# Fitting an antibody to the strands and loops of a DUF3224 protein

How does an antibody grip a surface where aromatic rings, charged side chains and bare loop backbone lie side by side? That was the problem posed by this site on a DUF3224 domain-containing protein: greasy groups needed covering, while any polar group buried along the way needed a partner to replace water.

The target sequence: MAAHRPAPAVRETERTTMPAQTTGRISYANWTEQPIGSDATSPRLARACVTNNFSGGIEADRTACEYTIVYTSDKTGTFTGLELLTGRLDGREGSFVLEERGAFDADGTVRCTFEVVPGSATGDLVGLSGSGSFRCEAGSPSFPYTFDYRMD

The starting antibody Fv: VH: QVHLVQSGAEVKKPGASVKVSCKASGYIGFLDAIHWVRQAPGQRLEWMGWIVLFRDHERYSQKFQDRVTITRDTSASTAYMELSSLRSEDTAVYYCALFFFEDVNNLQAIWGQGTMVTVSS VL: DIVMTQSPDSLAVSLGERATINCKSSQNLIDEYDGLNELAWYQQKPGQPPKLLFYWADTRVSGVPDRFSGSGSGTDFTLTISSLQAEDVAVYYCHQHLTYPLTFGGGTKVEIK

Predicted starting complex, target first:
Amino acid sequence: MAAHRPAPAVRETERTTMPAQTTGRISYANWTEQPIGSDATSPRLARACVTNNFSGGIEADRTACEYTIVYTSDKTGTFTGLELLTGRLDGREGSFVLEERGAFDADGTVRCTFEVVPGSATGDLVGLSGSGSFRCEAGSPSFPYTFDYRMD
Amino acid sequence: QVHLVQSGAEVKKPGASVKVSCKASGYIGFLDAIHWVRQAPGQRLEWMGWIVLFRDHERYSQKFQDRVTITRDTSASTAYMELSSLRSEDTAVYYCALFFFEDVNNLQAIWGQGTMVTVSS
Amino acid sequence: DIVMTQSPDSLAVSLGERATINCKSSQNLIDEYDGLNELAWYQQKPGQPPKLLFYWADTRVSGVPDRFSGSGSGTDFTLTISSLQAEDVAVYYCHQHLTYPLTFGGGTKVEIK
């Protein structure tokens, strides 16, 4: 088989200023959850800590992630959170912080959107901005994400 | 480490109900579900449904949904499977199972020891 | 329902020889969202619960010996034991987790010849 010749790359400046999209999967571990205030029935608040692993375009192991959760019923709620990622984004090394917000509905689906916190990126990721989402069905040990970003 | 411990063997008559418990010790995540799977003697594994321990979200196999109720007690870290209107073909070992990532890029499956349910007259 | 069909039903293999187990699904198991095959392999010994060997068709669970390998995509999958050991005597099941209800293959019993 003939060796694959790489396609001509977009110039570094053009690639840096153009939107890029990457995808991958998230898995999580070490979930802990504690009530904030009353632990009675809904509505109630909780604080959760979790570590995540990103694979694919984002490569970040054992992230530091916290959520504040509002349970609006036994099955539904909303959350906000912050997540520190250290690793790579499409081969560029560094760290950055995501601000996350989402909800879970009665069928167990979790939907989350997230944005890069301005000024949080380090290393080869300085100048990173972007947003993304993930959707997770209950009972799934890992779930896909999408991330739209650019480098200034 | 996560462990699943199930309630003991049961002998039931046709038409009765059985409720099997599955107690989890150790880590349980927000999205983690306790699955119920049965295996009749010499037969393949058969998925019955699952429930998320942190939230009251469940799913049933259509085959069983008229007879199975899966519930949880979050404070006791325990899931329950109740099968009603028992028939002789419900004689099986009933398992609970949990799937989670251990740290990084390593999916683990933890199974309970199984609960033999015998339905005979 | 996705039907999972395994072959052979039983397999006798001499110690140190290759064992090959096939699994076919009635539908494509590739998740459209990420391109991963939603296929797992389990090992079950008598009187024990199943033990997960592979997920996503070819991803080895930590602690599973290198002599085991998973391969295939779409509807056709293979579990291979390159050099059968005495402790590998078991029934092996494939399992799909793409579509509810989750379903298992009929199993392949592996014995020492």

I'll mark the antibody's heavy and light chain residues HC and LC, numbered sequentially along each chain; unmarked residues belong to the target. All structures and binding effects were computed, and none was tested at the bench.

## HC H57→N

We begin in CDR-H2, where HC H57 hydrogen-bonded to the backbones of K75, D105 and A106. Carrying HC H57→N, the binder was predicted to improve on the start, and it became the running best. Asparagine kept the A106 bond and a contact with G108. Perhaps a compact amide fitted this loop more comfortably, though the contacts alone didn't explain the gain.

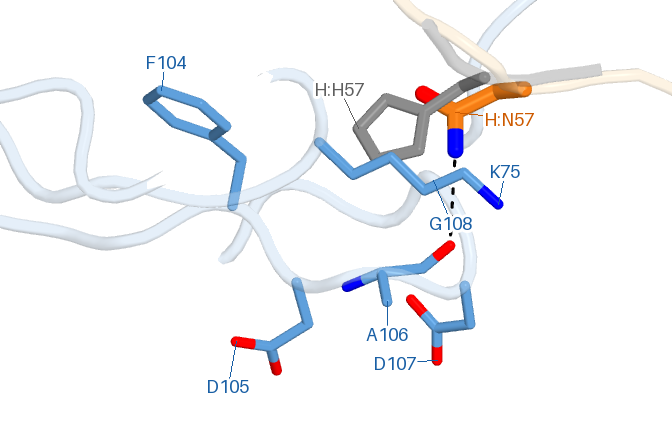
HC H57→N beside K75 and F104 through G108, with the old side chain gray, the new one orange and target residues blue. The close-ups each come from a single predicted structure, whose polar contacts are dashed; the text goes by what most predictions agree on, which may be fewer bonds.

## HC W50→M

HC W50 lay against A138 and G139. Swapped into the running best, the HC W50→M change left predicted binding about the same and wasn't kept. Methionine covered both residues, while HC V52 and LC Y100 picked up A138, so the ring seemed dispensable.

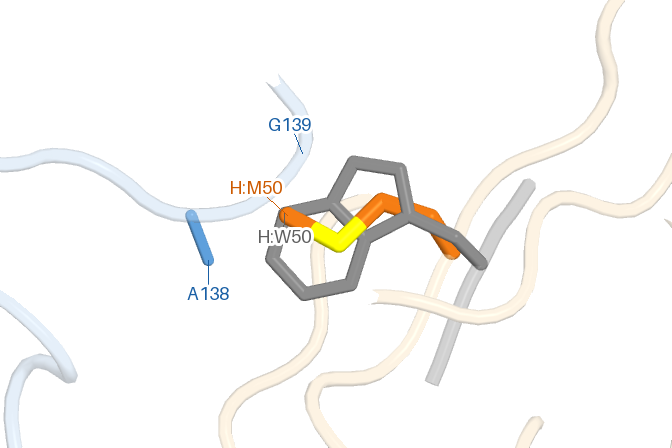
HC W50→M beside A138 and G139.

## HC G29→I

In CDR-H1, HC G29 only grazed Y28 and W31. My read on the modelled HC G29→I mutant: probably a large loss in affinity. It couldn't be placed reliably and was dropped. Branching right next to the backbone may have been awkward for this loop.

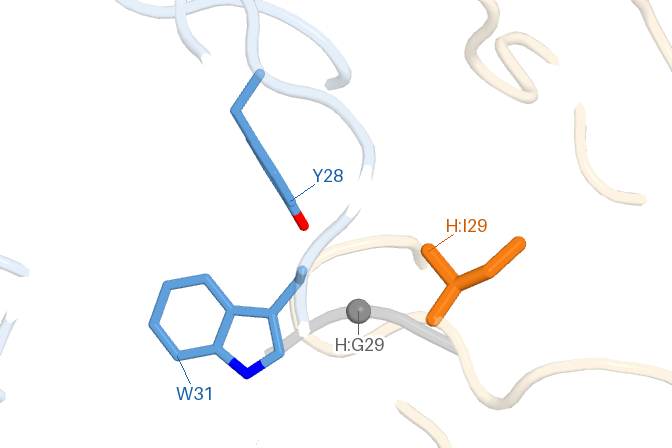
HC G29→I laid onto the earlier pose, near Y28 and W31.

## HC G29→Q + HC F30→I + HC L53→P

Next to that glycine, HC F30 rested on W31 and F104, while HC L53 had no lasting target contact. Against the running best, the HC G29→Q + HC F30→I + HC L53→P mutant won on predicted affinity, and all three changes stayed.

Glutamine lay along Y28 and A29 and bonded to N30's backbone; isoleucine covered Y28 and W31. Position 29 evidently had room for a flexible, polar-tipped side chain, though I couldn't divide the credit.

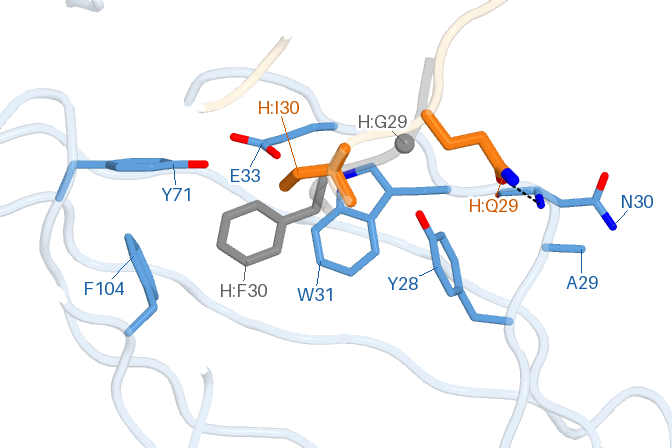
HC G29→Q + HC F30→I near Y28, A29, N30, W31 and F104.

## HC R55→Y + HC D103→H

HC R55 touched F104 and bonded to the K75 and D105 backbones; HC D103, in CDR-H3, skimmed N53 and R62. Carrying HC R55→Y + HC D103→H, the binder was essentially unchanged in computed binding, so the running best stood. Tyrosine settled against K75 and G108, and histidine against R62. New contacts may have simply offset lost ones.

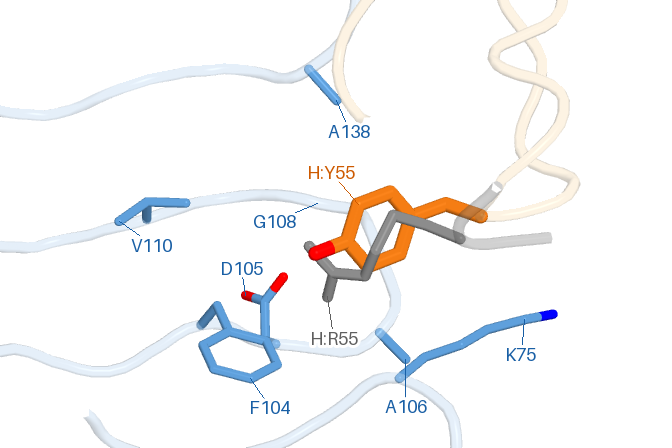
HC R55→Y near K75, F104, D105 and G108.

## HC A33→Y + HC R55→F

This mutant altered the same arginine along with HC A33, which sat against G139. Swapped into the running best, HC A33→Y + HC R55→F severely impaired predicted binding and was discarded. No dependable binding arrangement emerged. Tyrosine may have overfilled alanine's space, and phenylalanine lacked arginine's hydrogen-bond donors; either could have mattered.

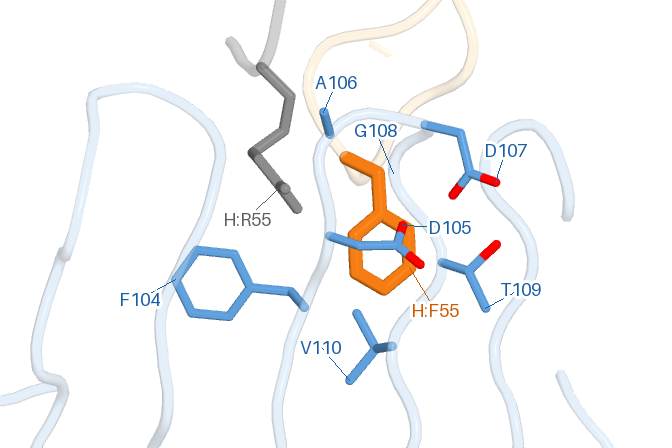
HC R55→F laid onto the earlier pose, beside F104 through V110.

## HC F54→K

HC F54 made only glancing contact with E33. My read on HC F54→K, as modelled: probably a gain in affinity, and it was carried forward. Lysine found no stable partner, but HC V52 met A138 and HC N57 met G108. Trading a poorly buried ring for a positive charge near an acid plausibly helped, even without a salt bridge.

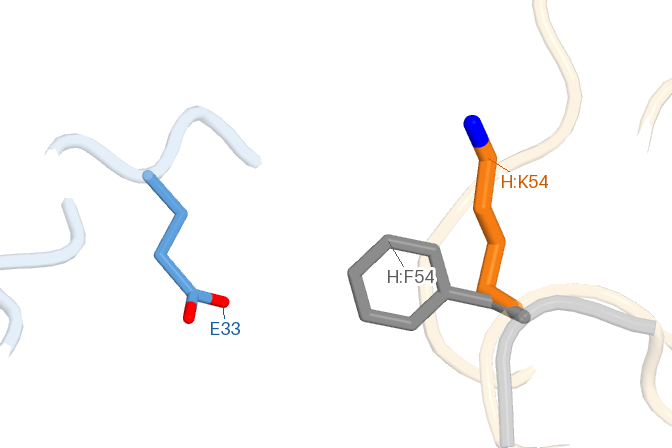
HC F54→K near E33.

## HC D32→Y

HC D32 hydrogen-bonded to Y28 through both backbone and side chain. Against the running best, the HC D32→Y mutant lost heavily on predicted affinity and was set aside. Its placement was uncertain, but I suspected that a bulky phenol couldn't reproduce the short carboxylate's bonding geometry.

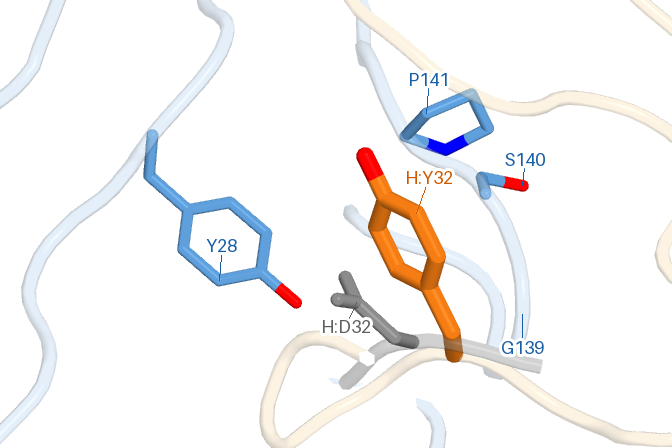
HC D32→Y near Y28, G139, S140 and P141.

## HC I30→Y + HC L31→P + HC D56→G

HC I30 covered Y28 and W31, while HC L31 and HC D56 held Y28 and K75, respectively, through packing and backbone bonds. Carrying HC I30→Y + HC L31→P + HC D56→G, the binder was predicted to be far weaker than the running best and went no further. With no trustworthy structure, I could only guess that a larger ring beside a rigid proline disturbed CDR-H1.

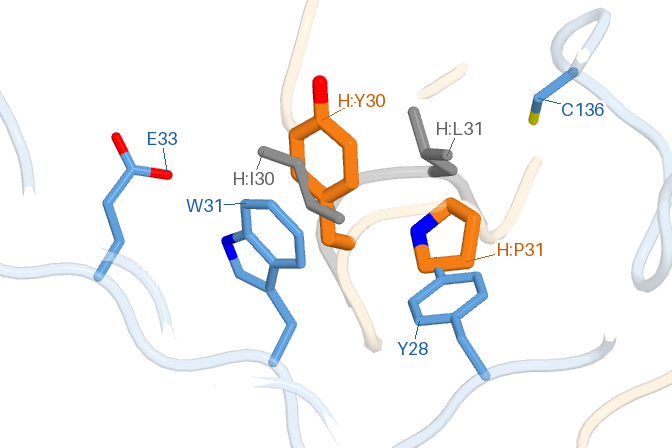
HC I30→Y + HC L31→P laid onto the earlier pose, near Y28, W31, E33 and C136.

## LC D31→N + LC Y33→I + LC L36→I

Over in CDR-L1, LC D31 paired with R25, LC Y33 touched T23 and P144, and LC L36 had no regular partner. Swapped into the running best, LC D31→N + LC Y33→I + LC L36→I boosted modelled binding and was retained.

LC I33 kept P144, and LC I36 reached R25. Although LC N31 gave up the salt bridge, LC D34 and LC E38 each gained one, suggesting a better arrangement around that arginine.

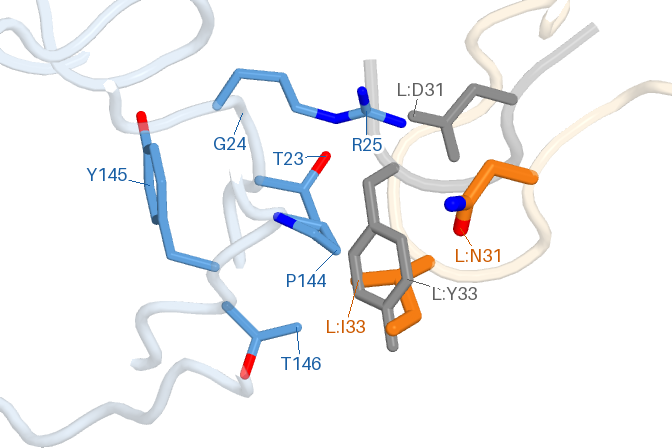
LC D31→N + LC Y33→I near T23, R25 and P144.

## HC N57→E + HC N105→Y + LC I33→H

HC N57 bonded to A106's backbone and leaned on D107, HC N105 brushed S55, and LC I33 covered P144. My read on HC N57→E + HC N105→Y + LC I33→H: probably a steep loss in affinity, going by the prediction. It wasn't kept.

Tyrosine gained a bond to D61 and histidine still met P144, but glutamate lost the A106 bond. An acid unable to donate that bond, close to D107, was my main suspect.

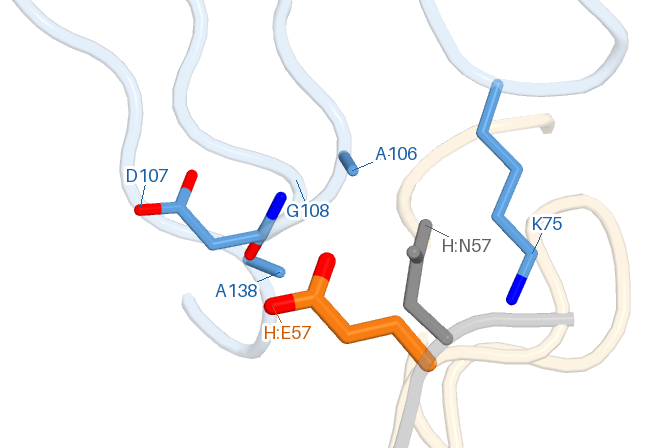
HC N57→E near K75, A106, D107 and G108.

## HC H35→N + HC L107→I + LC Y100→W

HC H35 grazed G139, HC L107 rested on P141, and LC Y100 bonded to A138's backbone. Against the running best, HC H35→N + HC L107→I + LC Y100→W lost badly on computed affinity and was dropped. Isoleucine still reached P141, but the other new residues made no lasting contact, and the antibody shifted. Losing tyrosine's hydroxyl may have loosened its hold on this loop.

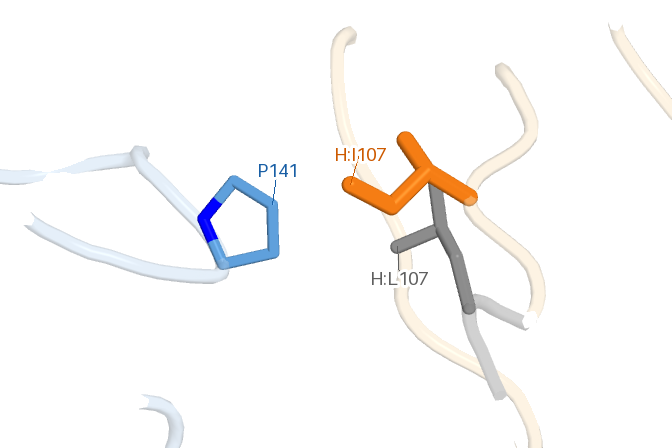
HC L107→I beside P141.

## HC Y27→W + HC V52→L + HC L107→P

HC Y27 bonded to W31's backbone, HC V52 skimmed G139, and HC L107 covered P141. Carrying HC Y27→W + HC V52→L + HC L107→P, the binder was greatly impaired in predicted binding, so the running best stayed. Tryptophan and proline both disengaged, while leucine merely brushed A138 and G139. The lost bond and lost packing were both plausible causes.

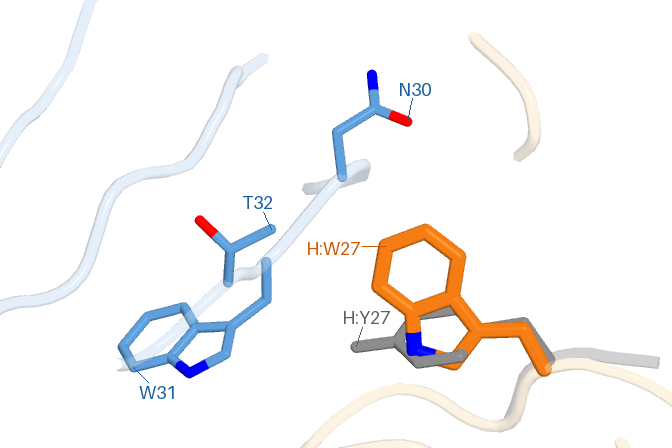
HC Y27→W near N30, W31 and T32.

## HC V104→D + HC N106→E

In CDR-H3, HC V104 lay against N53 and D61, while HC N106 had no settled contact. Swapped into the running best, HC V104→D + HC N106→E strengthened predicted binding and was kept.

Neither acid engaged the target firmly. Instead, HC D103 gained hydrogen bonds to N30 and N53, and HC Q29 gained one to W31's backbone. The benefit looked indirect, perhaps from repositioning the loop.

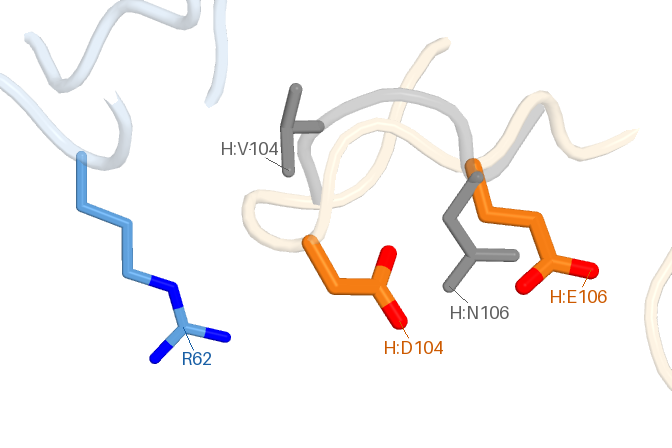
HC V104→D + HC N106→E near R62, with the old binder laid onto the new pose.

## HC D56→G + HC E58→T + LC V61→A

HC D56 bonded to K75 through its backbone; HC E58 and LC V61 had no persistent partners at this stage. My read on the modelled HC D56→G + HC E58→T + LC V61→A mutant: probably no real difference, and it wasn't adopted. Glycine only grazed K75, and HC R55 lost its K75 bond, suggesting those links were expendable.

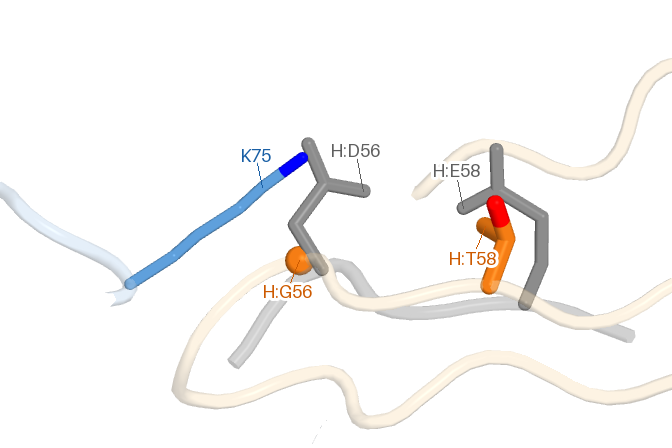
HC D56→G + HC E58→T near K75.

## HC L31→P + HC D56→G + LC V61→A

HC L31 touched Y28 and V110 and made a backbone bond to Y28; HC D56 still held K75, and LC V61 remained unengaged. Against the running best, HC L31→P + HC D56→G + LC V61→A won on predicted affinity and took its place.

Proline nestled against Y28 and W31. HC Q29 gained packing with W31 and HC H35 bonded to G139's backbone, although backbone bonds to Y28 were lost. Since the other two changes had appeared in a tie, proline was the likeliest contributor, though never isolated. It had fared badly beside HC Y30, so context apparently mattered.

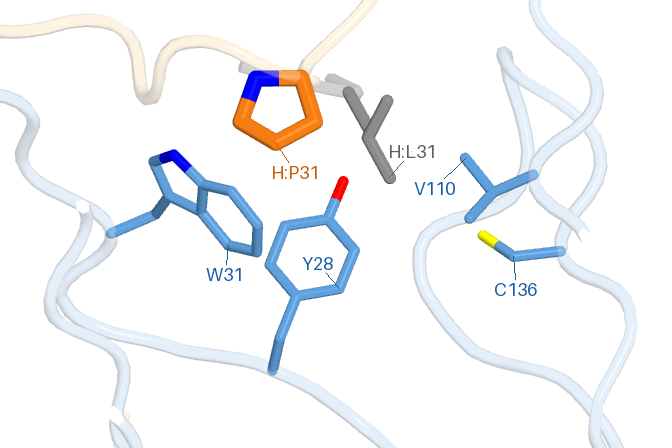
HC L31→P near Y28, W31, V110 and C136.

## HC D103→E

By now HC D103 bonded to N30 and N53 and formed a salt bridge with R62. Carrying HC D103→E, the binder was about level with the running best in predicted binding, so aspartate stayed. Glutamate preserved every contact, suggesting room for the extra methylene.

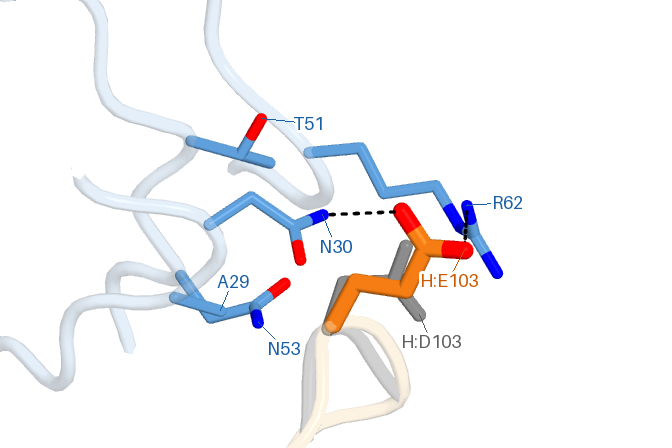
HC D103→E near N30, N53 and R62.

## What this target wanted

The overall best was the design completed by HC L31→P + HC D56→G + LC V61→A, predicted to bind far better than the start, with a confidently modelled interface.

Its sequence: VH: QVHLVQSGAEVKKPGASVKVSCKASGYIQIPDAIHWVRQAPGQRLEWMGWIVPKRGNERYSQKFQDRVTITRDTSASTAYMELSSLRSEDTAVYYCALFFFEDDNELQAIWGQGTMVTVSS VL: DIVMTQSPDSLAVSLGERATINCKSSQNLINEIDGINELAWYQQKPGQPPKLLFYWADTRASGVPDRFSGSGSGTDFTLTISSLQAEDVAVYYCHQHLTYPLTFGGGTKVEIK

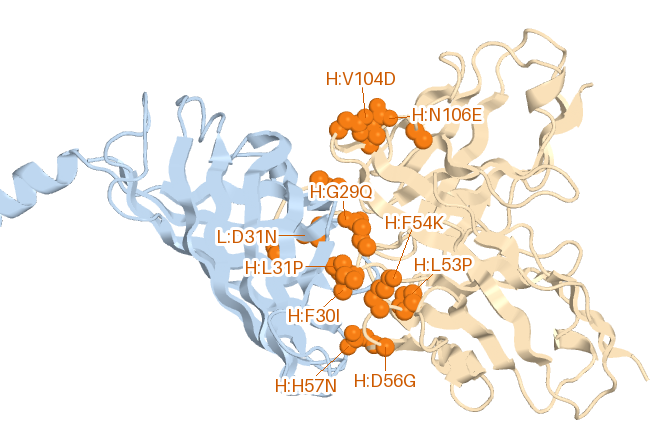
The final complex, with the target pale blue, the binder pale orange and side chains that differ from the start as orange spheres.

Around Y28 and W31, the predictions favored compact nonpolar residues, HC I30 and HC P31, flanked by hydrogen bonding from HC Y27, HC Q29 and HC D32. They favored donors facing the target's loop backbones: HC N57 at A106, HC H35 at G139 and LC Y100 at A138. The target's arginines suited acids, with either aspartate or glutamate at HC 103 for R62, and LC D34 and LC E38 for R25. Nonpolar HC F101 and LC I33 covered P141 and P144.

The clearest things to avoid were isoleucine at HC 29 and tyrosine at HC 32. More tentatively, because these came in combinations, the predictions disfavored tyrosine at HC 30 or HC 33, an acid at HC 57, proline at HC 107, and tryptophan replacing the tyrosines that bonded to the target's backbone.